Recognition of an exodeoxyribonuclease 7 small subunit by a helical minibinder

The target was the small subunit of exodeoxyribonuclease 7 from Lactobacillales, possibly one domain of it, with this sequence: MAEDKKSFEDNLKDLEDIVTNLENGNVPLEEAMENFKKGVSLSKKLEKTLSDAETTVTKIMQKDGSESTLEDKDNEGNE

The starting design was a minibinder of 78 residues: MSEFVEELESLLEEFSSSNDSVERRAARIVAKVLKDGISSALGLRLMIVFLRQARRIAKDNPDVREKFERFADEFLSQ

Backbone model:
Amino acid sequence: MAEDKKSFEDNLKDLEDIVTNLENGNVPLEEAMENFKKGVSLSKKLEKTLSDAETTVTKIMQKDGSESTLEDKDNEGNE
Amino acid sequence: MSEFVEELESLLEEFSSSNDSVERRAARIVAKVLKDGISSALGLRLMIVFLRQARRIAKDNPDVREKFERFADEFLSQ
């Protein structure tokens, strides 16, 4: 079953919390290591979600009749 | 955003050539994760914070150092 889109905002919040907790350095080592692994996983999920959303926004702006989006000229296609 | 990239690259260079095995292992972990395509500001901050925490971990506690090295070996093997 696909999860709700609220998962993106929850994942972003979780990642922010992980970074903050690690910056503070007040957690036990095992917790810090587990949180780092979670943070890596969340980072990958969020990047995929943002990539999918960017694709959707580009399609919407093209439908509005806007020929050049703000990203057209700056996207050199270096992949 | 570009400031995070520059800071991370500087830390990675420093940690990779470090005489401290914890710092070298931390750099290898971060390099592996970046190779997988982490590039967002929060993801880069996570890497920076991880390196700084690894330096703190290495400082004064041999039990903590050993646990971290086991974690790093496990992480790098997968």
């Amino acid at each position: 079953m696909a999860e709700d889109k609220k998962s993106f905002e929850d994942n972003l919040k979780d990642l922010e919390d992980i970074v903050t907790n690690l910056e503070n350095g007040n957690v036990p080592l095992e917790e810090a290591m587990e949180n780092f692994k979670k943070g890596v996983s969340l980072s990958k999920k969020l990047e995929k979600t943002l990539s999918d959303a960017e694709t959707t926004v580009t399609k919407i702006m093209q439908k509005d009749g806007s020929e050049s989006t703000l990203e057209d000229k700056d996207n050199e296609g270096n992949e | 955003m570009s400031e995070f990239v520059e800071e991370l690259e500087s830390l990675l260079e420093e940690f990779s050539s470090s005489n401290d095995s914890v710092e070298r292992r931390a750099a290898r972990i971060v390099a592996k994760v970046l190779k997988d395509g982490i590039s967002s500001a929060l993801g880069l901050r996570l890497m920076i914070v991880f390196l700084r925490q690894a330096r703190r971990i290495a400082k004064d506690n041999p039990d903590v150092r050993e646990k971290f090295e086991r974690f790093a070996d496990e992480f790098l093997s997968q």

The binder laid its third helix across the target's helical surface, with L42, L46, V49 and F50 over a largely nonpolar patch that included target L15, V19, L22, F36 and V40. Its second helix and the following loop reached target K44 and E47, while its fourth helix ran from target L29 to K37. Three salt bridges joined binder D36, R45 and K67 to target K44, E23 and E30, respectively.

All structures were computer models, and all binding effects were predicted by scoring them, without measurement. Each mutant of the binder was made from, and compared with, the best design so far, called the reference.

1. With L46→Q and F75→L, predicted binding was far weaker. Binder L46 had rested among target V19, F36, G39 and V40, and binder F75 against target F36 and K37. The mutant could not be placed reliably. Burying a polar amide in that patch was a plausible cost, although losing the aromatic ring may also have mattered.

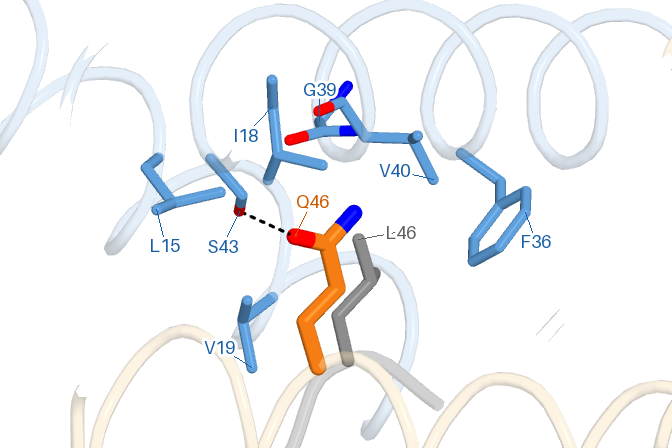
Binder L46→Q, with the old side chain gray, the new one orange, and target residues including V19, F36 and V40 blue. Here and below, any dashes link polar atoms that lie close in one sampled model; the text counts only contacts that most of the models share.

2. The mutant carrying I29→F and I38→L was predicted to bind worse. Binder I29 had leaned on target F36, whereas phenylalanine only grazed target V40. Leucine at 38 kept target S43 but lost K44. Packing around target F36 also shifted, suggesting that these nonpolar replacements fitted less well in shape.

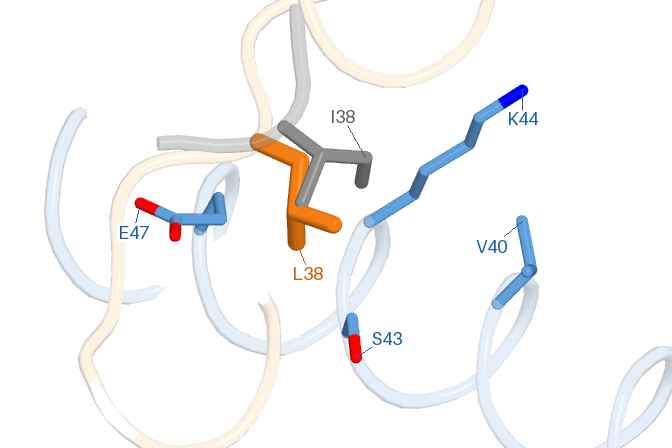
Binder I38→L beside target V40, S43, K44 and E47.

3. D36→E with L46→V greatly reduced predicted binding. No dependable bound arrangement emerged. Glutamate retained the charge needed to pair with target K44, so suspicion fell on valine, which is shorter than leucine and might not span the patch between target V19 and V40.

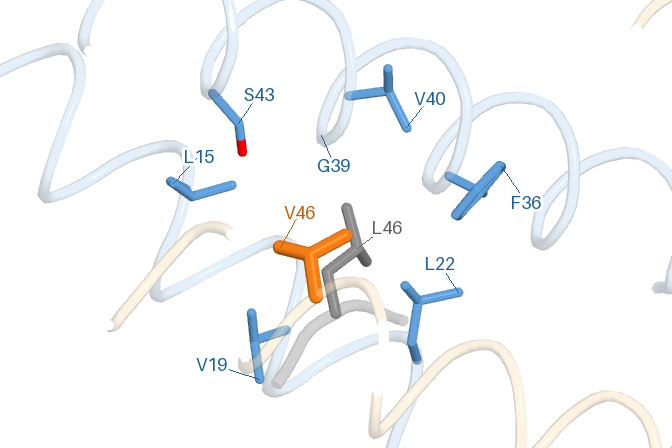
Binder L46→V with target V19, F36, G39 and V40.

4. Predicted binding was improved by I57→L and V64→N, and this mutant replaced the starting design as the reference. Both positions touched target L29 before and after, while binder K67 shifted its packing from target L29 to E30. The fit at this edge may have eased, but neither mutation could be credited alone.

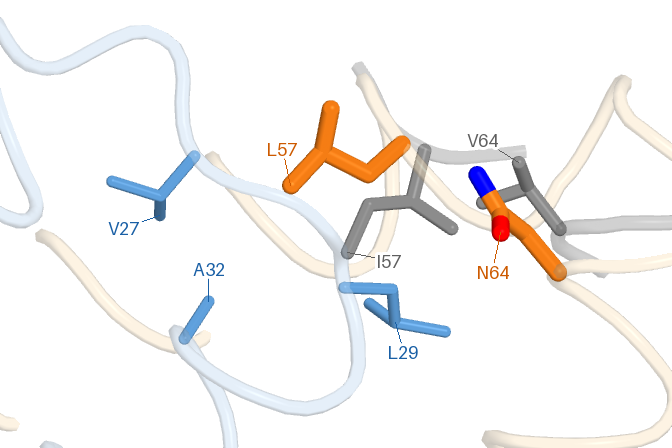
Binder I57→L and V64→N near target V27, L29 and A32.

5. V49→F and F71→M gave a mutant that was inferior by the score. The new ring at 49 added target V19 to its neighbours. Methionine at 71 kept target M33 but exchanged target F36 and K37 for L29 and E30, and binder F75 also left target F36. The added contacts apparently did not make up for those surrendered.

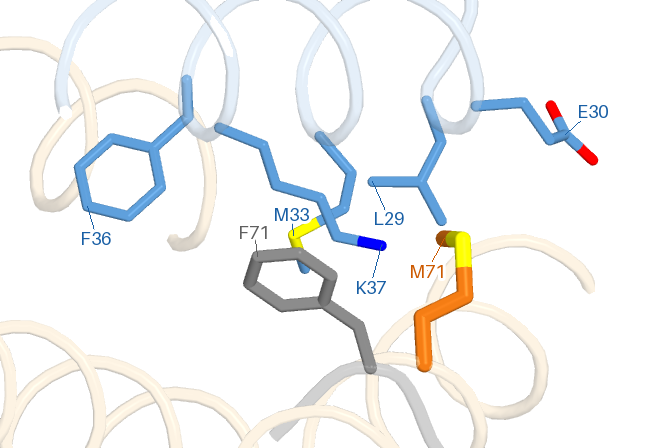
Binder F71→M with target L29, E30, M33, F36 and K37.

6. Combining L46→Y with F50→V made predicted binding far weaker. Tyrosine reached target L15 and I18 and hydrogen-bonded to the backbone of target N35 and F36, but lost target V40. Valine at 50 still met target F36. The bulky phenol may have crowded the patch, or the smaller valine covered it poorly.

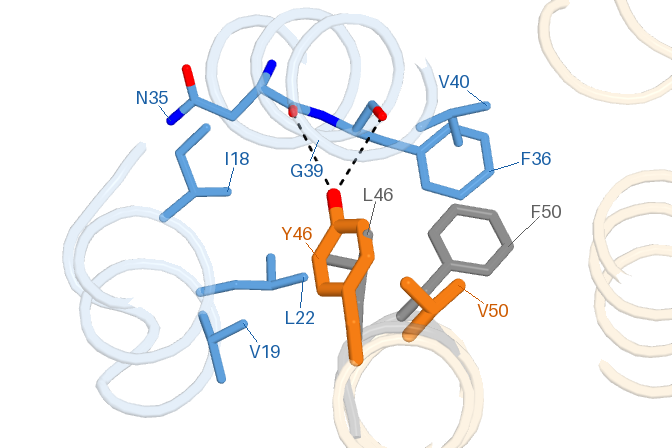
Binder L46→Y and F50→V among target I18, V19, N35, F36 and V40.

7. The L42→E, L46→A mutant was predicted to bind much worse. Its position on the target was uncertain. Binder L42 had covered target L12, L15 and E16, so glutamate would have brought a charge beside two leucines and another acid. Alanine at 46 would have left most of the leucine's space empty.

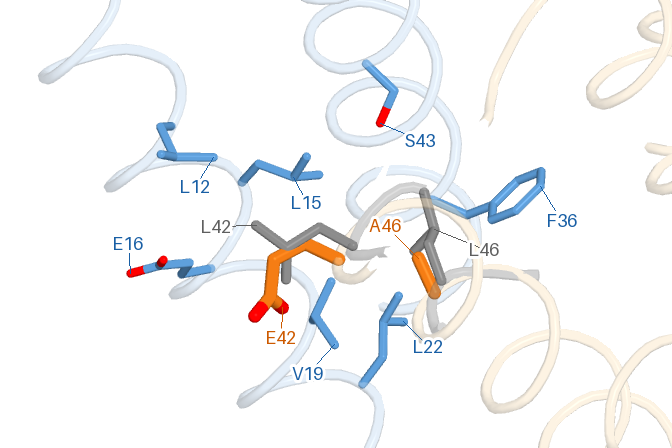
Binder L42→E and L46→A with target L12, L15, E16, V19 and F36.

8. L46→V together with N64→Y was far inferior by the score. Again there was no trustworthy model of the complex. Tyrosine may have been too large beside target L29, but the resemblance to mutant 3 pointed toward their shared valine.

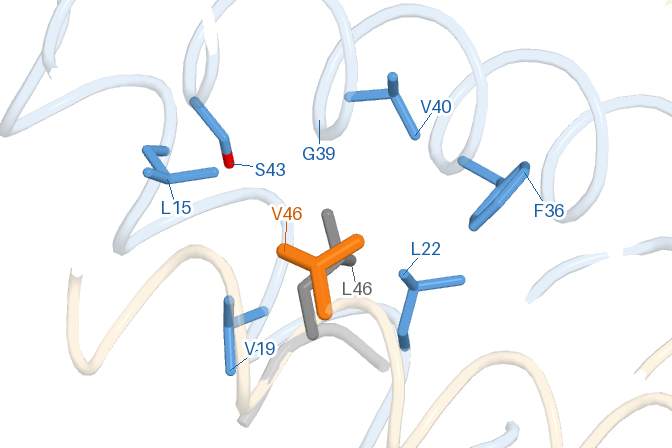
Binder L46→V facing target V19, L22, F36 and V40.

9. After R45→M and F68→H, predicted binding was sharply reduced. Methionine preserved the contact with target V19 but could not replace arginine's salt bridge to target E23. Position 68 made only glancing contact in either form. The lost charge pair was the most visible explanation, though histidine could also have disturbed the binder's own packing.

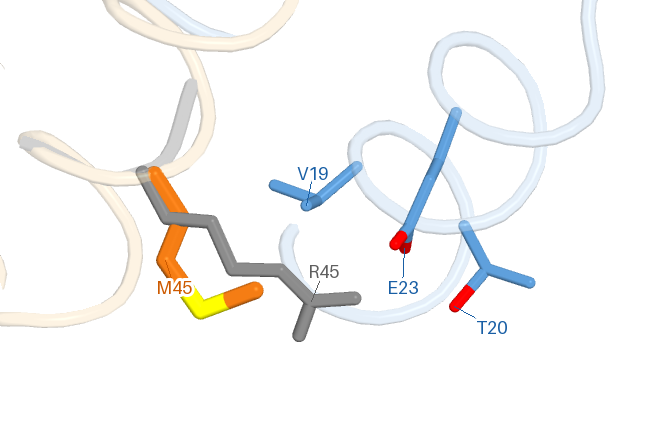
Binder R45→M beside target V19, T20 and E23.

10. D36→E and K67→M left predicted binding essentially unchanged, and the reference stood. Glutamate maintained the salt bridge to target K44, further implicating the valine in mutant 3. Methionine gave up the bridge to target E30 but lay against target E30 and M33, so that bridge seemed dispensable or replaceable by packing.

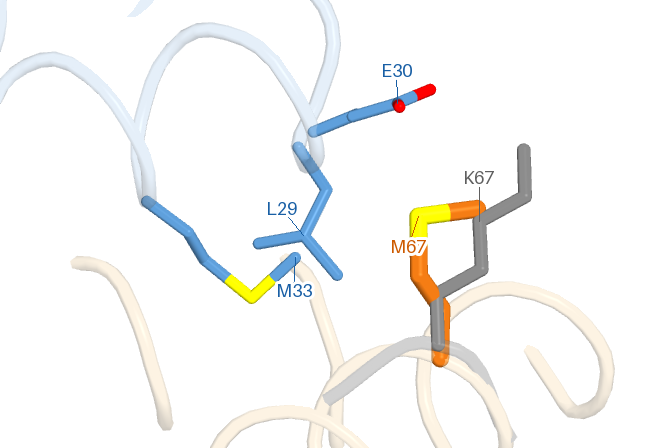
Binder K67→M with target L29, E30 and M33.

11. Predicted binding was weaker with D36→K and L46→V. Lysine put a positive charge next to target K44, where there had been a salt bridge. Valine touched target F36 and G39 but not V19 or V40, consistent with insufficient reach. The contacts did not explain why the loss was smaller than in the earlier L46→V mutants.

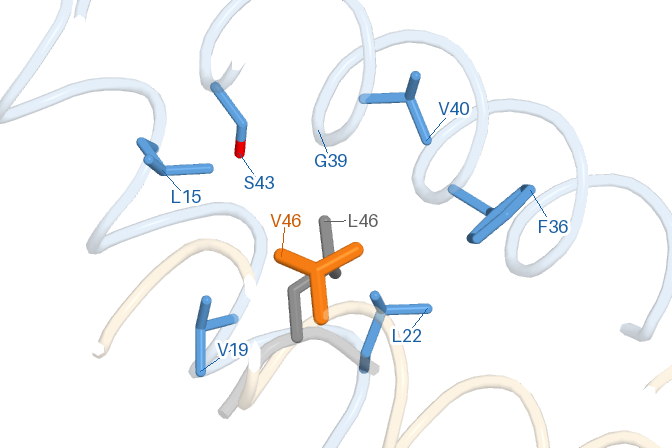
Binder L46→V shown with target V19, F36, G39 and V40.

12. The mutant with V49→A and A54→T was predicted to bind better and became the reference. Alanine still touched target L22 and E23, and position 54 made no lasting target contact. Binder I38 gained target V40 and binder L42 gained target V19, although binder S40 and M47 lost contacts. A smaller residue at 49 may have let the helix settle, but its effect was not isolated.

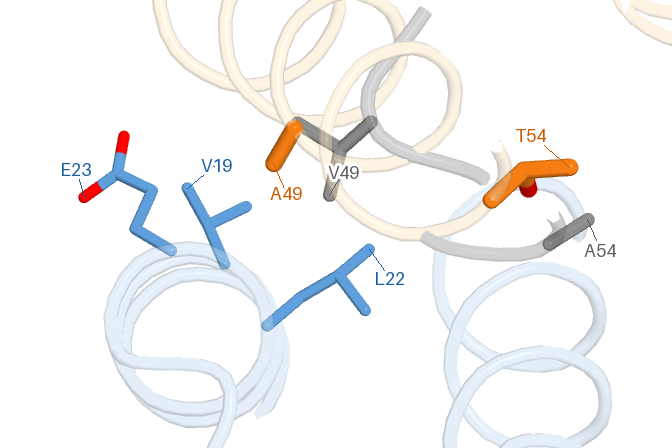
Binder V49→A and A54→T with target V19, L22 and E23.

13. F68→W paired with F75→S reduced predicted binding. Tryptophan kept target M33 and added target L29, whereas serine lost the contact that binder F75 had made with target F36. Uncovering that aromatic surface plausibly outweighed the gain, though tryptophan's bulk may have carried its own cost.

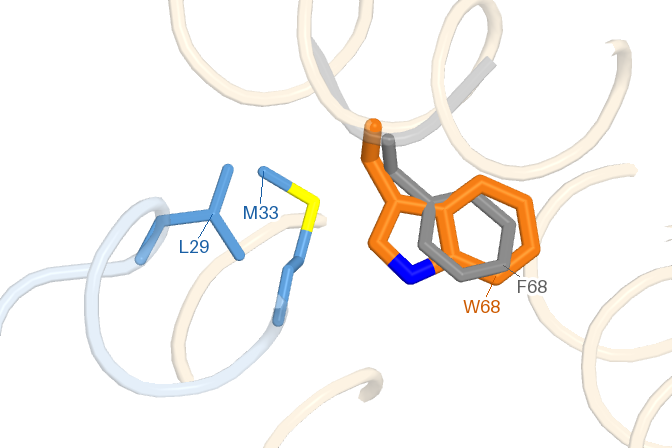
Binder F68→W beside target L29 and M33.

14. E3→P and L34→F produced a mutant superior by the score, which became the reference. Neither position held a steady contact with the target, before or after. Binder S40 regained its backbone hydrogen bond to target E47. An indirect effect through the binder's fold was possible, but the contacts left the cause unclear.

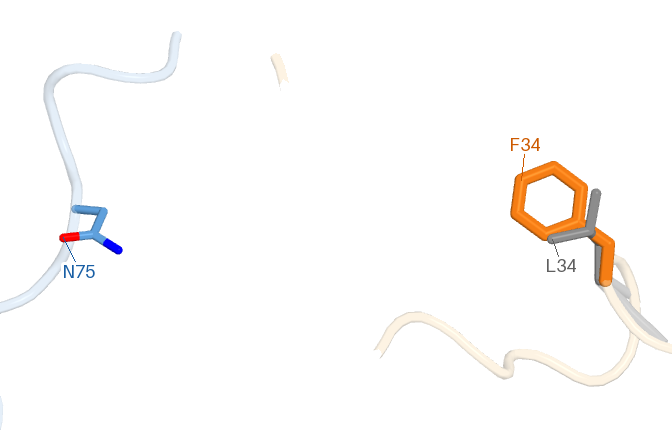
Binder L34→F shown with target N75.

15. With I29→S and G37→T, the binder was predicted to bind worse. Serine lost target F36, although binder V30 picked it up. Threonine met target K44, while binder D36 and I38 both lost that residue and the salt bridge disappeared. Replacing the flexible glycine may have reshaped the loop.

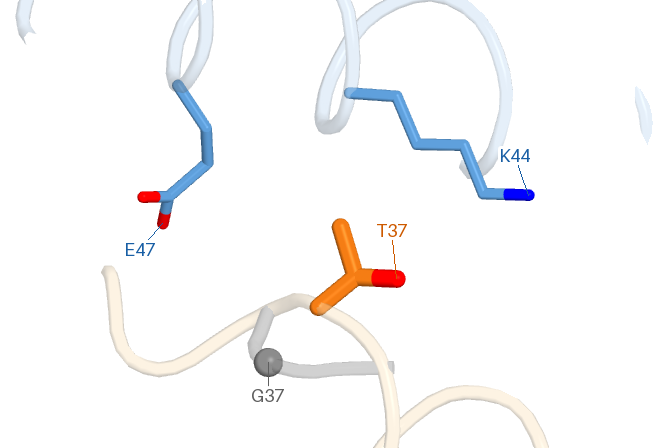
Binder G37→T near target K44 and E47.

16. S17→R and Q53→E made no clear difference to predicted binding and were not kept. Position 17 formed no steady target contact. Glutamate at 53 stayed against target L22 but lacked the amide that had hydrogen-bonded to its backbone, suggesting that this bond contributed little.

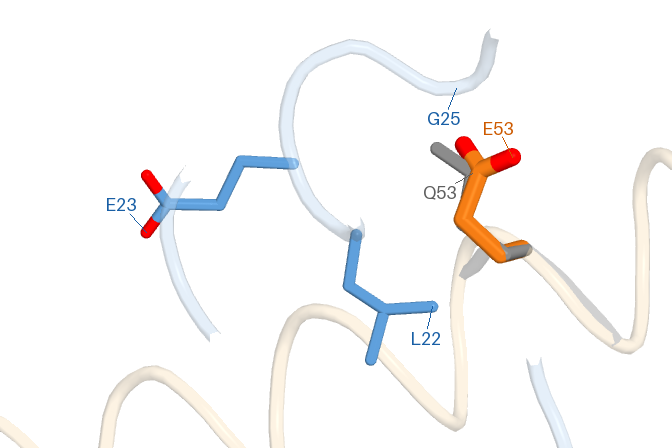
Binder Q53→E with target L22, E23 and G25.

17. Predicted binding was about the same after R56→M and K67→R, so the reference was retained. Methionine lost a hydrogen bond to the backbone of target G25, apparently at little cost. Arginine at 67 reproduced lysine's packing and salt bridge with target E30.

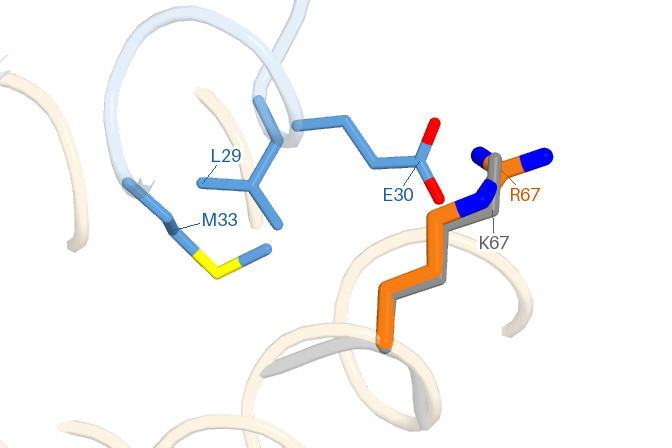
Binder K67→R beside target L29, E30 and M33.

The best design was mutant 14, which carried E3→P, L34→F, V49→A, A54→T, I57→L and V64→N. It had a confidently modelled interface and was predicted to bind far better than the starting design.

Its sequence was: MSPFVEELESLLEEFSSSNDSVERRAARIVAKVFKDGISSALGLRLMIAFLRQTRRLAKDNPDNREKFERFADEFLSQ

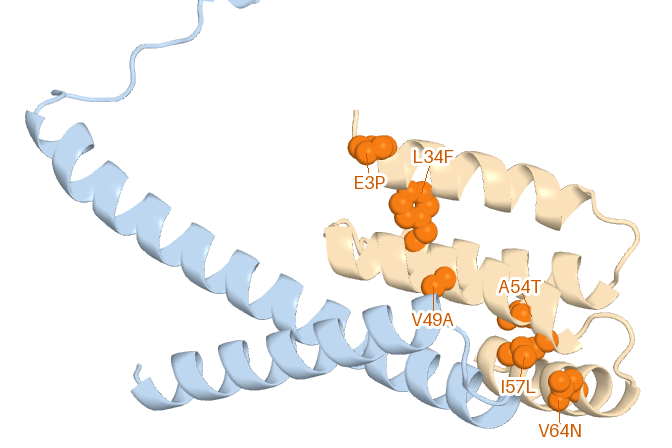
The final complex, with the target pale blue, the binder pale orange, and side chains that differ from the start as orange spheres.

The predictions favored a binder that covered target V19, F36 and V40 with closely fitting nonpolar side chains. Leucine at binder 46 was the clearest preference: every mutant with a smaller, larger or more polar residue there fared worse, though each carried a second mutation. Around it, the favored binder kept aliphatic I29, I38 and L42, aromatic F50, F68, F71 and F75, and glycine at 37. It also had a small alanine at 49, with L57 and N64 beside target L29.

At the rim, the predictions favored a positive residue at binder 45 facing target E23, an acid at binder 36 facing target K44, and loop backbone hydrogen bonds to target E47. The polar contacts of binder 53, 56 and 67 appeared more negotiable. The changes to avoid, as far as paired mutations could show, were polar groups in the central patch, loss of cover on target F36, and disruption of the charge pairs with target E23 and K44.